Biochemist: Which surface of the target does this minibinder cover?

Structural biologist: A mostly helical face of the chaperone TorD from Gammaproteobacteria, where leucines and phenylalanines lie among polar and charged residues. All the structures and binding outcomes we discuss are computed, not measured.

Biochemist: The target sequence is: MQAPVTQFNQAVAALQQRPDARLELAADFAGLFLMTEKSAALPYASCYQPESSRFKQEQSAQMKALLAQTGMEVNGSFSEPEDHIAVILELLSRLNFALTETEAPSQKLFELRNDVLSRSLSWLPEFNQRCIRHDGFGFYAALSTLLLALLRLDASTSPH

The starting binder is: MTKEEAYVRFKIYRIMATMLYDGDGFIKNAPGYDPNEPFDEKIETPDDELKVFQKLLQELLDLLN

The predicted pose of the binder on its target:
């Protein structure tokens, strides 16, 4: 964990030295996460699957089912599919917190958490590599590297 | 994982979700944002959010030692 945190802090320090840093971040965000071109690192699990529309529909349906099992709903103003990394992180956050709220955590919740982590880790290495290759400013490259390290740590950690 | 570590990770993941969802990176725009959930840190600007995030990362490192 030390190395990815140090790299992220260095990227933030570099950000703070630039004029118009927020404008540069917005441009990098759009190029990485909103474009469908070669330079894109689209933040959806389905983008790292076979191109069949059936597989894309299955990924969204699986995430929607996982959200329903936890009593979560995507914010009504959120226009992205349920397999967006931001939705996945919110789900993992709530699952990890729920597992620490009781002295006898549900085996079902623990298995659900591990399933979400395993699914995420199957595609996040490629997402991270695309961020590294295509992020000109380096902030999102460092952030995605930190994300991958956090989820790997989370996958190795027992809630008990 | 202790309650303290889980709470620090909860906050870290919420801010990361914001940064990856919205180019402005502001927590109230996150898909799971609920103004009724406790979030002790005062975040008024995107720069405040970044400072809080770095502090939380350091808190996590301290808890892992």
């Amino acid at each position: 964990m030390q190395a990815p945190v140090t790299q992220f802090n260095q990227a933030v320090a570099a950000l703070q030295q630039r004029p118009d840093a927020r404008l540069e971040l917005a441009a990098d965000f759009a190029g990485l996460f909103l474009m469908t071109e070669k330079s894109a690192a689209l933040p959806y699990a389905s983008c790292y699957q076979p191109e069949s529309s059936r597989f894309k529909q299955e990924q969204s349906a699986q995430m929607k089912a996982l959200l329903a099992q936890t009593g979560m709903e995507v914010n009504g103003s959120f226009s992205e599919p349920e397999d967006h990394i931001a939705v996945i992180l919110e789900l993992l956050s709530r699952l990890n917190f729920a597992l620490t709220e009781t002295e006898a955590p549900s085996q079902k919740l623990f298995e659900l958490r591990n399933d979400v982590l395993s699914r995420s880790l199957s595609w996040l290495p490629e997402f991270n590599q695309r961020c590294i290759r295509h992020d000109g400013f380096g902030f999102y490259a460092a952030l995605s590297t930190l994300l991958l390290a956090l989820l790997r740590l989370d996958a190795s950690t027992s809630p008990h | 994982m202790t309650k303290e570590e889980a709470y620090v990770r909860f906050k870290i993941y919420r801010i990361m979700a914001t940064m990856l969802y919205d180019g402005d990176g502001f927590i109230k725009n996150a898909p799971g944002y609920d103004p009724n959930e406790p979030f002790d840190e005062k975040i008024e600007t995107p720069d405040d959010e970044l400072k809080v995030f770095q502090k939380l990362l350091q808190e996590l490192l301290d808890l892992l030692n």

Each candidate is compared with the template, the best design so far. What do K3L, R9G, Q54H and L61V do?

Structural biologist: They come out level in the prediction, so the template stays. In the binder's first helix, Leu3 keeps the contact with target Thr100, while Gly9 gives up a salt bridge to target Asp154. In its second helix, His54 loses the hydrogen bond to target Asn9. The pose shifts, and position 61 moves from target Met1, Gln2 and Val5 to Phe8 and Val12.

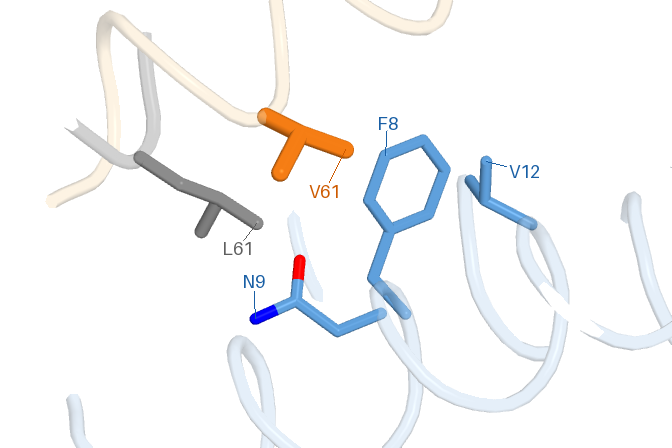
L61V near target Phe8, Asn9 and Val12, with the old binder laid onto the new pose, the old side chain gray, the new orange and target residues blue. Dashes in these pictures mark polar contacts in a single prediction; only those that persist from model to model count as bonds in the text.

Biochemist: What about A6S, F10Q, G32K and L57D?

Structural biologist: They are expected to hurt badly and are dropped. In the template, binder Ala6, Phe10 and Gly32 meet target Thr100, Ser93 and Arg94, and Leu57 lies against target Val5, Phe8 and Leu146. The candidate cannot be placed reliably, so its contacts are unknown. Putting charged Asp57 beside that oily patch is a plausible cause.

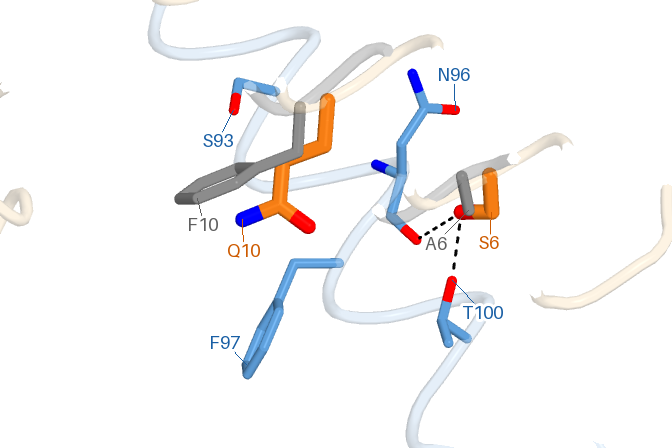
F10Q and A6S, with target Ser93, Asn96, Phe97 and Thr100.

Biochemist: And K3L, R14V, L20R and L57M?

Structural biologist: That candidate comes out far behind in the prediction. Binder Leu20 fits against target Phe33, Ile85 and Leu143, whereas Arg20 lies against Phe29 instead, probably because a charge suits that hydrophobic pocket poorly. Val14 also loses a salt bridge to target Glu90, and Met57 loses target Phe8, so the blame may be shared. Leu3 still meets target Thr100.

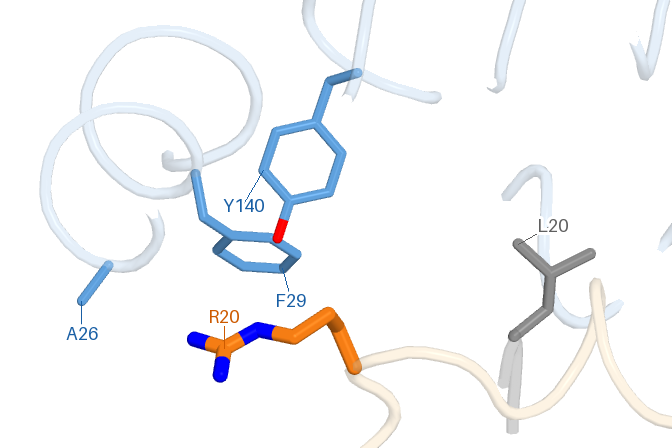
L20R near target Ala26, Phe29 and Tyr140, with the old binder laid onto the new pose.

Biochemist: How do Y21M and D47W fare?

Structural biologist: They are expected to make little difference and are not kept. Binder Met21 retains target Phe78 and exchanges Glu80 for His84 and Ala86. Trp47 trades a salt bridge with target Arg22 for packing against Leu15 and Gln16, apparently an even exchange.

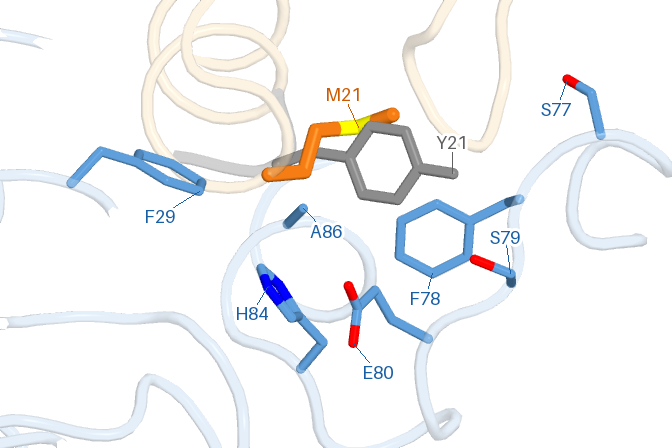
Y21M among target Phe78, Glu80, His84 and Ala86.

Biochemist: What happens with L20F and G23P?

Structural biologist: The pair is predicted to stabilize the complex and enters the template. Binder Phe20 keeps leucine's partners and adds target Leu89, Phe127, Ser144 and Leu147, suggesting that the ring fills the pocket more completely. In the binder's loop, Pro23 rests on target Ala26 and Phe29, where glycine made only glancing contact. Either edit could contribute.

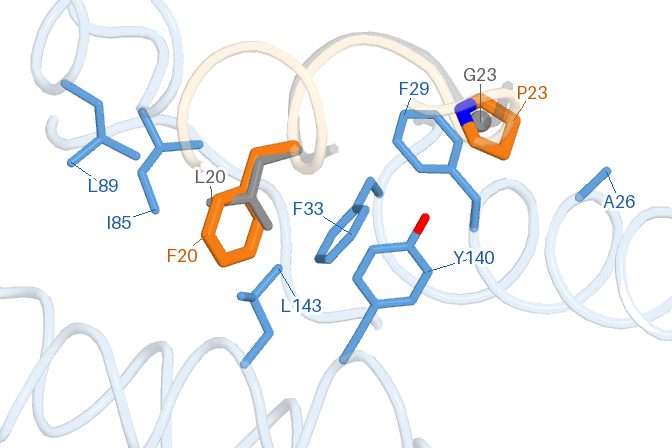
L20F and G23P, with target Ala26, Phe29, Phe33, Ile85 and Leu143.

Biochemist: What about F10G and A17L?

Structural biologist: The prediction is essentially unchanged, as is the template. Binder Gly10 loses the ring's packing against target Ser93, Asn96 and Phe97 but keeps the backbone hydrogen bond to Ser93. Leu17 meets target Ala86, Leu89 and Glu90 just as alanine does, so its bulk finds no new partner.

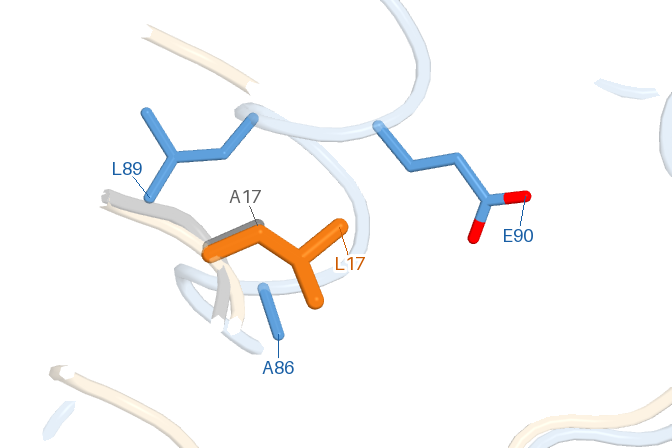
A17L beside target Ala86, Leu89 and Glu90.

Biochemist: And F20I, P23Y, A30I and D34Q?

Structural biologist: These are predicted to destabilize the complex and are discarded. Binder Ile20 keeps target Phe33 and Ile85 and picks up Pro43, but loses the rest of the pocket, which it probably underfills. Tyr23 moves to target Leu25, and binder loop positions 30 and 34 lose their faint contacts.

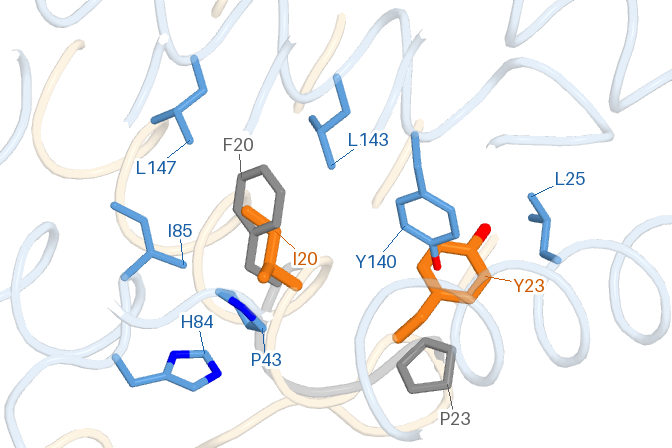
F20I and P23Y, with target Leu25, Pro43, Ile85 and Leu143.

Biochemist: What comes of F10L and Y21L?

Structural biologist: They tie with the template in the prediction and are left out. Binder Leu10 still touches target Ser93 but loses Asn96, Phe97 and the hydrogen bond. Leu21 adds target Glu80 and His84 to Phe78 and Ala86, which may compensate.

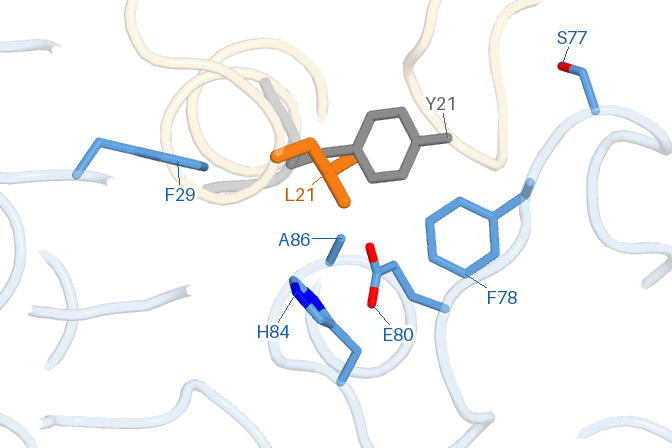
Y21L among target Phe78, Glu80, His84 and Ala86.

Biochemist: How about P23L and D34L?

Structural biologist: They are expected neither to help nor to hurt, so the template stands. Binder Leu23 lets go of target Ala26 and Phe29, while Leu34 settles against target Arg94. That hints that Pro23 matters less than Phe20, although the new contact could mask a loss.

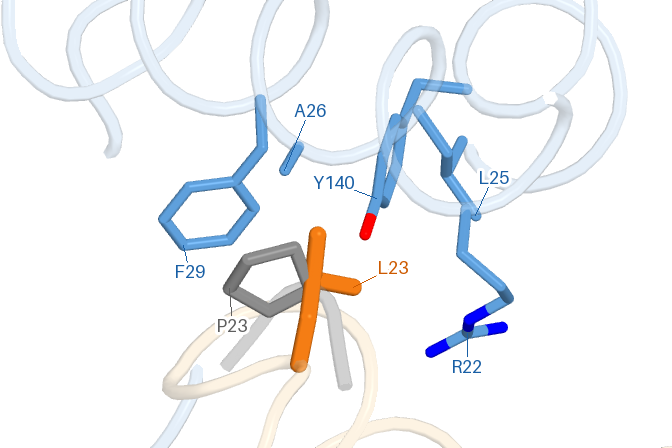
P23L, with target Leu25, Ala26 and Phe29.

Biochemist: And F10N with L57V?

Structural biologist: Predicted stability is about the same, and neither is kept. Binder Asn10 hydrogen-bonds to the backbone of target Ser93 and still reaches Phe97. Val57 withdraws from target Phe8 and Leu146 and only grazes Val5, so a smaller nonpolar side chain seems tolerable there.

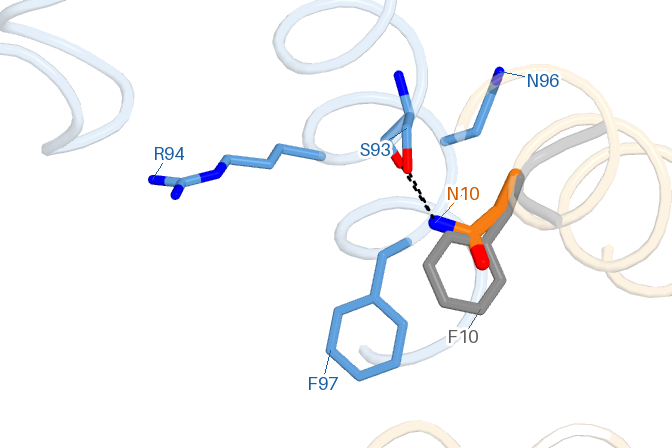
F10N beside target Ser93, Asn96 and Phe97.

Biochemist: What do G25F, A30S, Y33F and E37I do?

Structural biologist: These loop edits come out ahead in the prediction, and all are carried forward. Binder Gly25 has no stable partner, but Phe25 reaches target Arg22, Leu25 and Phe139. Ile37 removes a negative charge near target Glu90 and lies against Arg94 and Phe97. Ser30 and Phe33 only brush the target, so added packing and reduced repulsion are the likelier explanations.

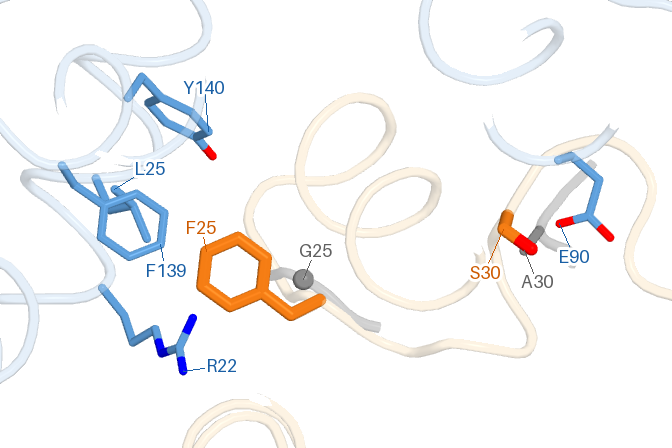
G25F and A30S, with target Arg22, Leu25, Glu90 and Phe139.

Biochemist: What about F20L and F25G?

Structural biologist: Restoring those starting residues is expected to hurt, so both phenylalanines stay. Binder Leu20 retreats to target Phe33, Ile85 and Leu143, and Gly25 leaves the patch around target Phe139. This supports the two rings as a pair without separating their contributions.

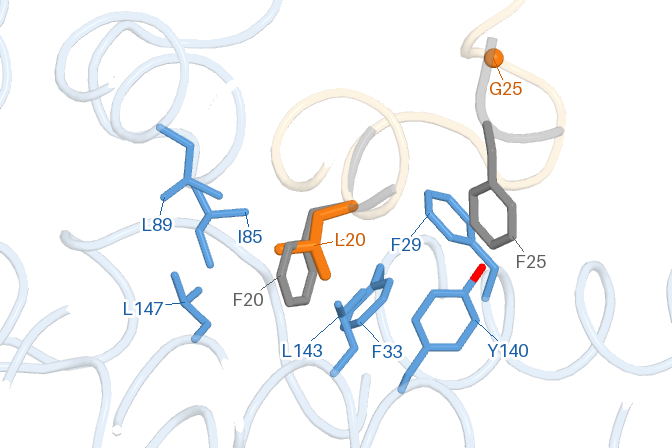
F20L and F25G, with target Phe29, Phe33, Ile85 and Leu143.

Biochemist: And A6H, P46D, D47A and F53I?

Structural biologist: The candidate draws level in the prediction and is set aside. Binder His6 keeps target Leu99 and adds a hydrogen bond to Asn96. Asp46 loses target Arg22, position 47 has no lasting contact either way, and Ile53 keeps target Phe8 but loses Leu143 and Leu146. Gains and losses may cancel.

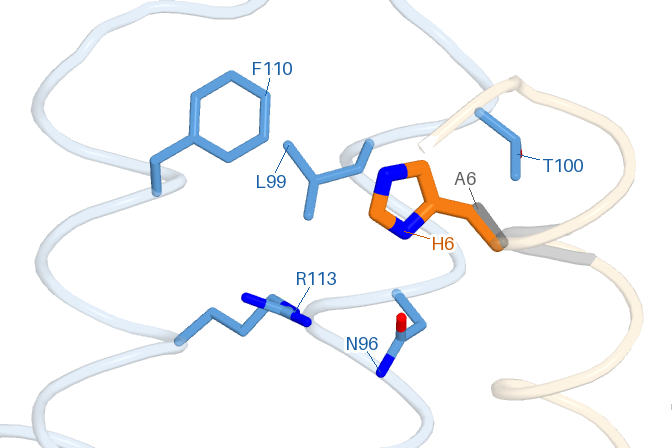
A6H near target Asn96, Leu99 and Thr100.

Biochemist: How do M1S, A17L, G32P and D47E fare?

Structural biologist: No real change is predicted, and the template remains. Binder Ser1 loses target Arg113, Pro32 loses the backbone hydrogen bond to target Arg94, and Glu47 finds no regular partner. Leu17 again matches alanine's contacts with target Ala86, Leu89 and Glu90.

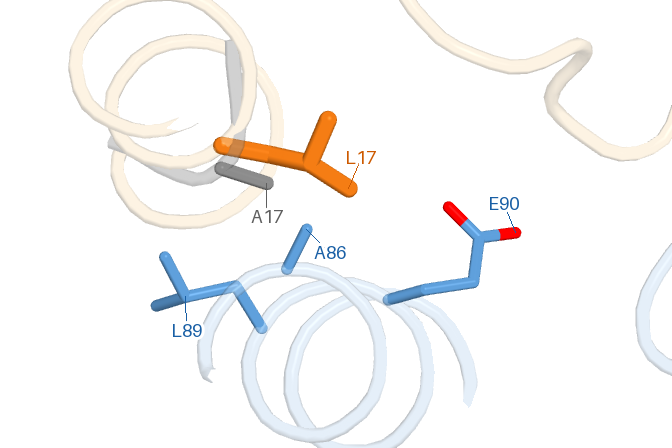
A17L, with target Ala86, Leu89 and Glu90.

Biochemist: What happens with I27P and E49L?

Structural biologist: They are expected to help, and both join the template. Neither binder position holds a contact with the target before or after, so direct contacts don't explain it. Proline might stiffen the loop, and leucine might favor the second helix. Elsewhere, binder Ala6 gains a backbone hydrogen bond to target Asn96, and binder Met16 reaches target Leu150.

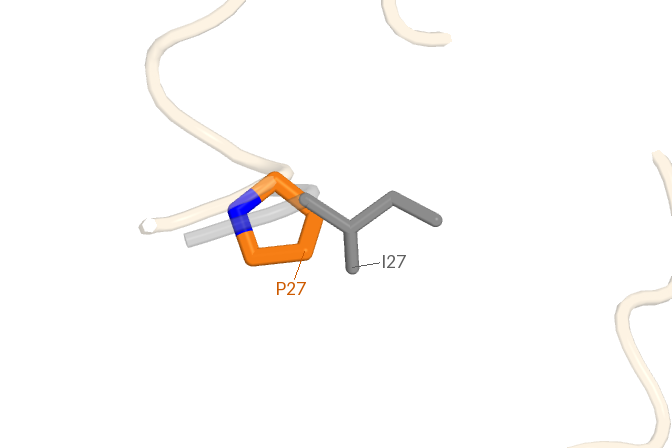
I27P, with no target residue close enough to draw.

Biochemist: And A17I with D22Y?

Structural biologist: They are predicted to destabilize the complex greatly and are dropped. Binder Ile17 adds target Phe78 and Glu90 to Ala86 and Leu89, while Tyr22 skims target Phe29 as aspartate does. Nearby, binder Phe20 loses target Tyr140, and Tyr21 loses its hydrogen bond to target Glu80. Since leucine is tolerated at 17, size alone is an unlikely cause. Isoleucine's branching next to the backbone, or replacing Asp22 in the loop, may be responsible.

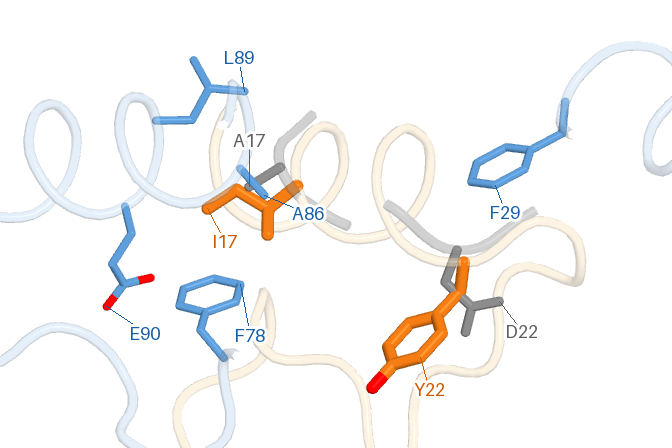
A17I and D22Y, with target Phe29, Phe78, Ala86 and Glu90.

Biochemist: What about R14M and M19G?

Structural biologist: That pair falls far behind in the prediction and is not kept. Binder Met14 lies against target Glu90, which arginine only grazes in this template. Gly19 loses methionine's packing against target Leu143 and the backbone hydrogen bond to Tyr140. Glycine may also loosen the helix beside binder Phe20, though neither edit is tested alone.

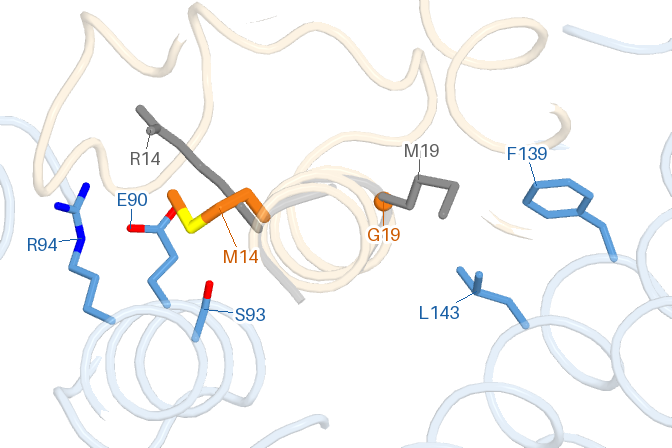
M19G and R14M, with target Glu90, Ser93, Phe139 and Leu143.

Biochemist: And F25S with Q54T?

Structural biologist: They are expected to hurt, so the template stays. Binder Ser25 gives up the ring's contacts with target Arg22, Leu25 and Phe139. The shorter Thr54 loses the hydrogen bond to target Asn9 and scarcely reaches Val12. The His54 candidate loses that bond without falling behind, which points tentatively to the missing ring.

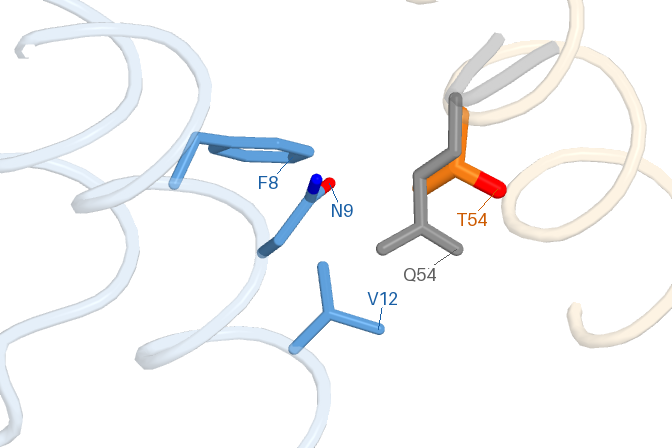
Q54T beside target Phe8, Asn9 and Val12.

Biochemist: Which design is best overall?

Structural biologist: The one carrying L20F, G23P, G25F, I27P, A30S, Y33F, E37I and E49L, which comes out far ahead of the start, with a confidently predicted interface. Its sequence is: MTKEEAYVRFKIYRIMATMFYDPDFFPKNSPGFDPNIPFDEKIETPDDLLKVFQKLLQELLDLLN

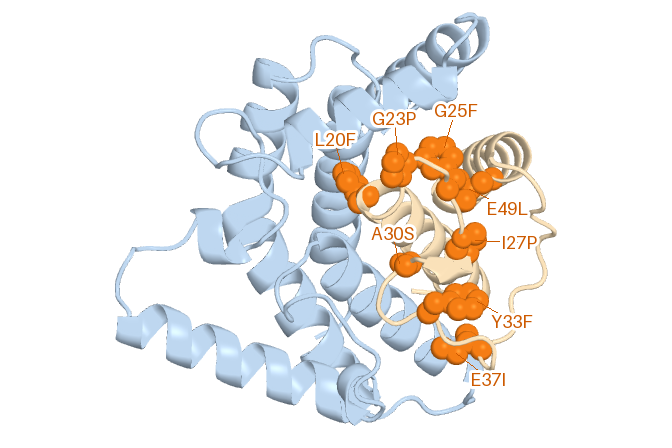
The whole final complex, with the target pale blue, the binder pale orange and side chains that differ from the start as orange spheres.

Biochemist: So what does this target want from a binder?

Structural biologist: The predictions favor a hydrophobic center on the binder's first helix: Phe20 in the pocket lined by target Phe33, Ile85, Leu89 and Leu143, with binder Met16 and Met19 alongside. In the loop, they favor an aromatic ring at 25 against target Leu25 and Phe139, and possibly a nonpolar residue at 37. Binder Pro27 and Leu49 are favored together, despite lacking direct contacts.

Binder Leu50, Phe53 and Leu57 cover the nonpolar patch around target Phe8, Val12 and Leu146, while binder Tyr13 hydrogen-bonds to target Asp154. Binder positions 10, 21 and 47 appear more forgiving.

The predictions disfavor candidates with a charge at 20 or 57, a smaller side chain at 20 or 25, Gly19 together with Met14, or Ile17 together with Tyr22. All these edits come in groups, so each single-position preference remains an inference.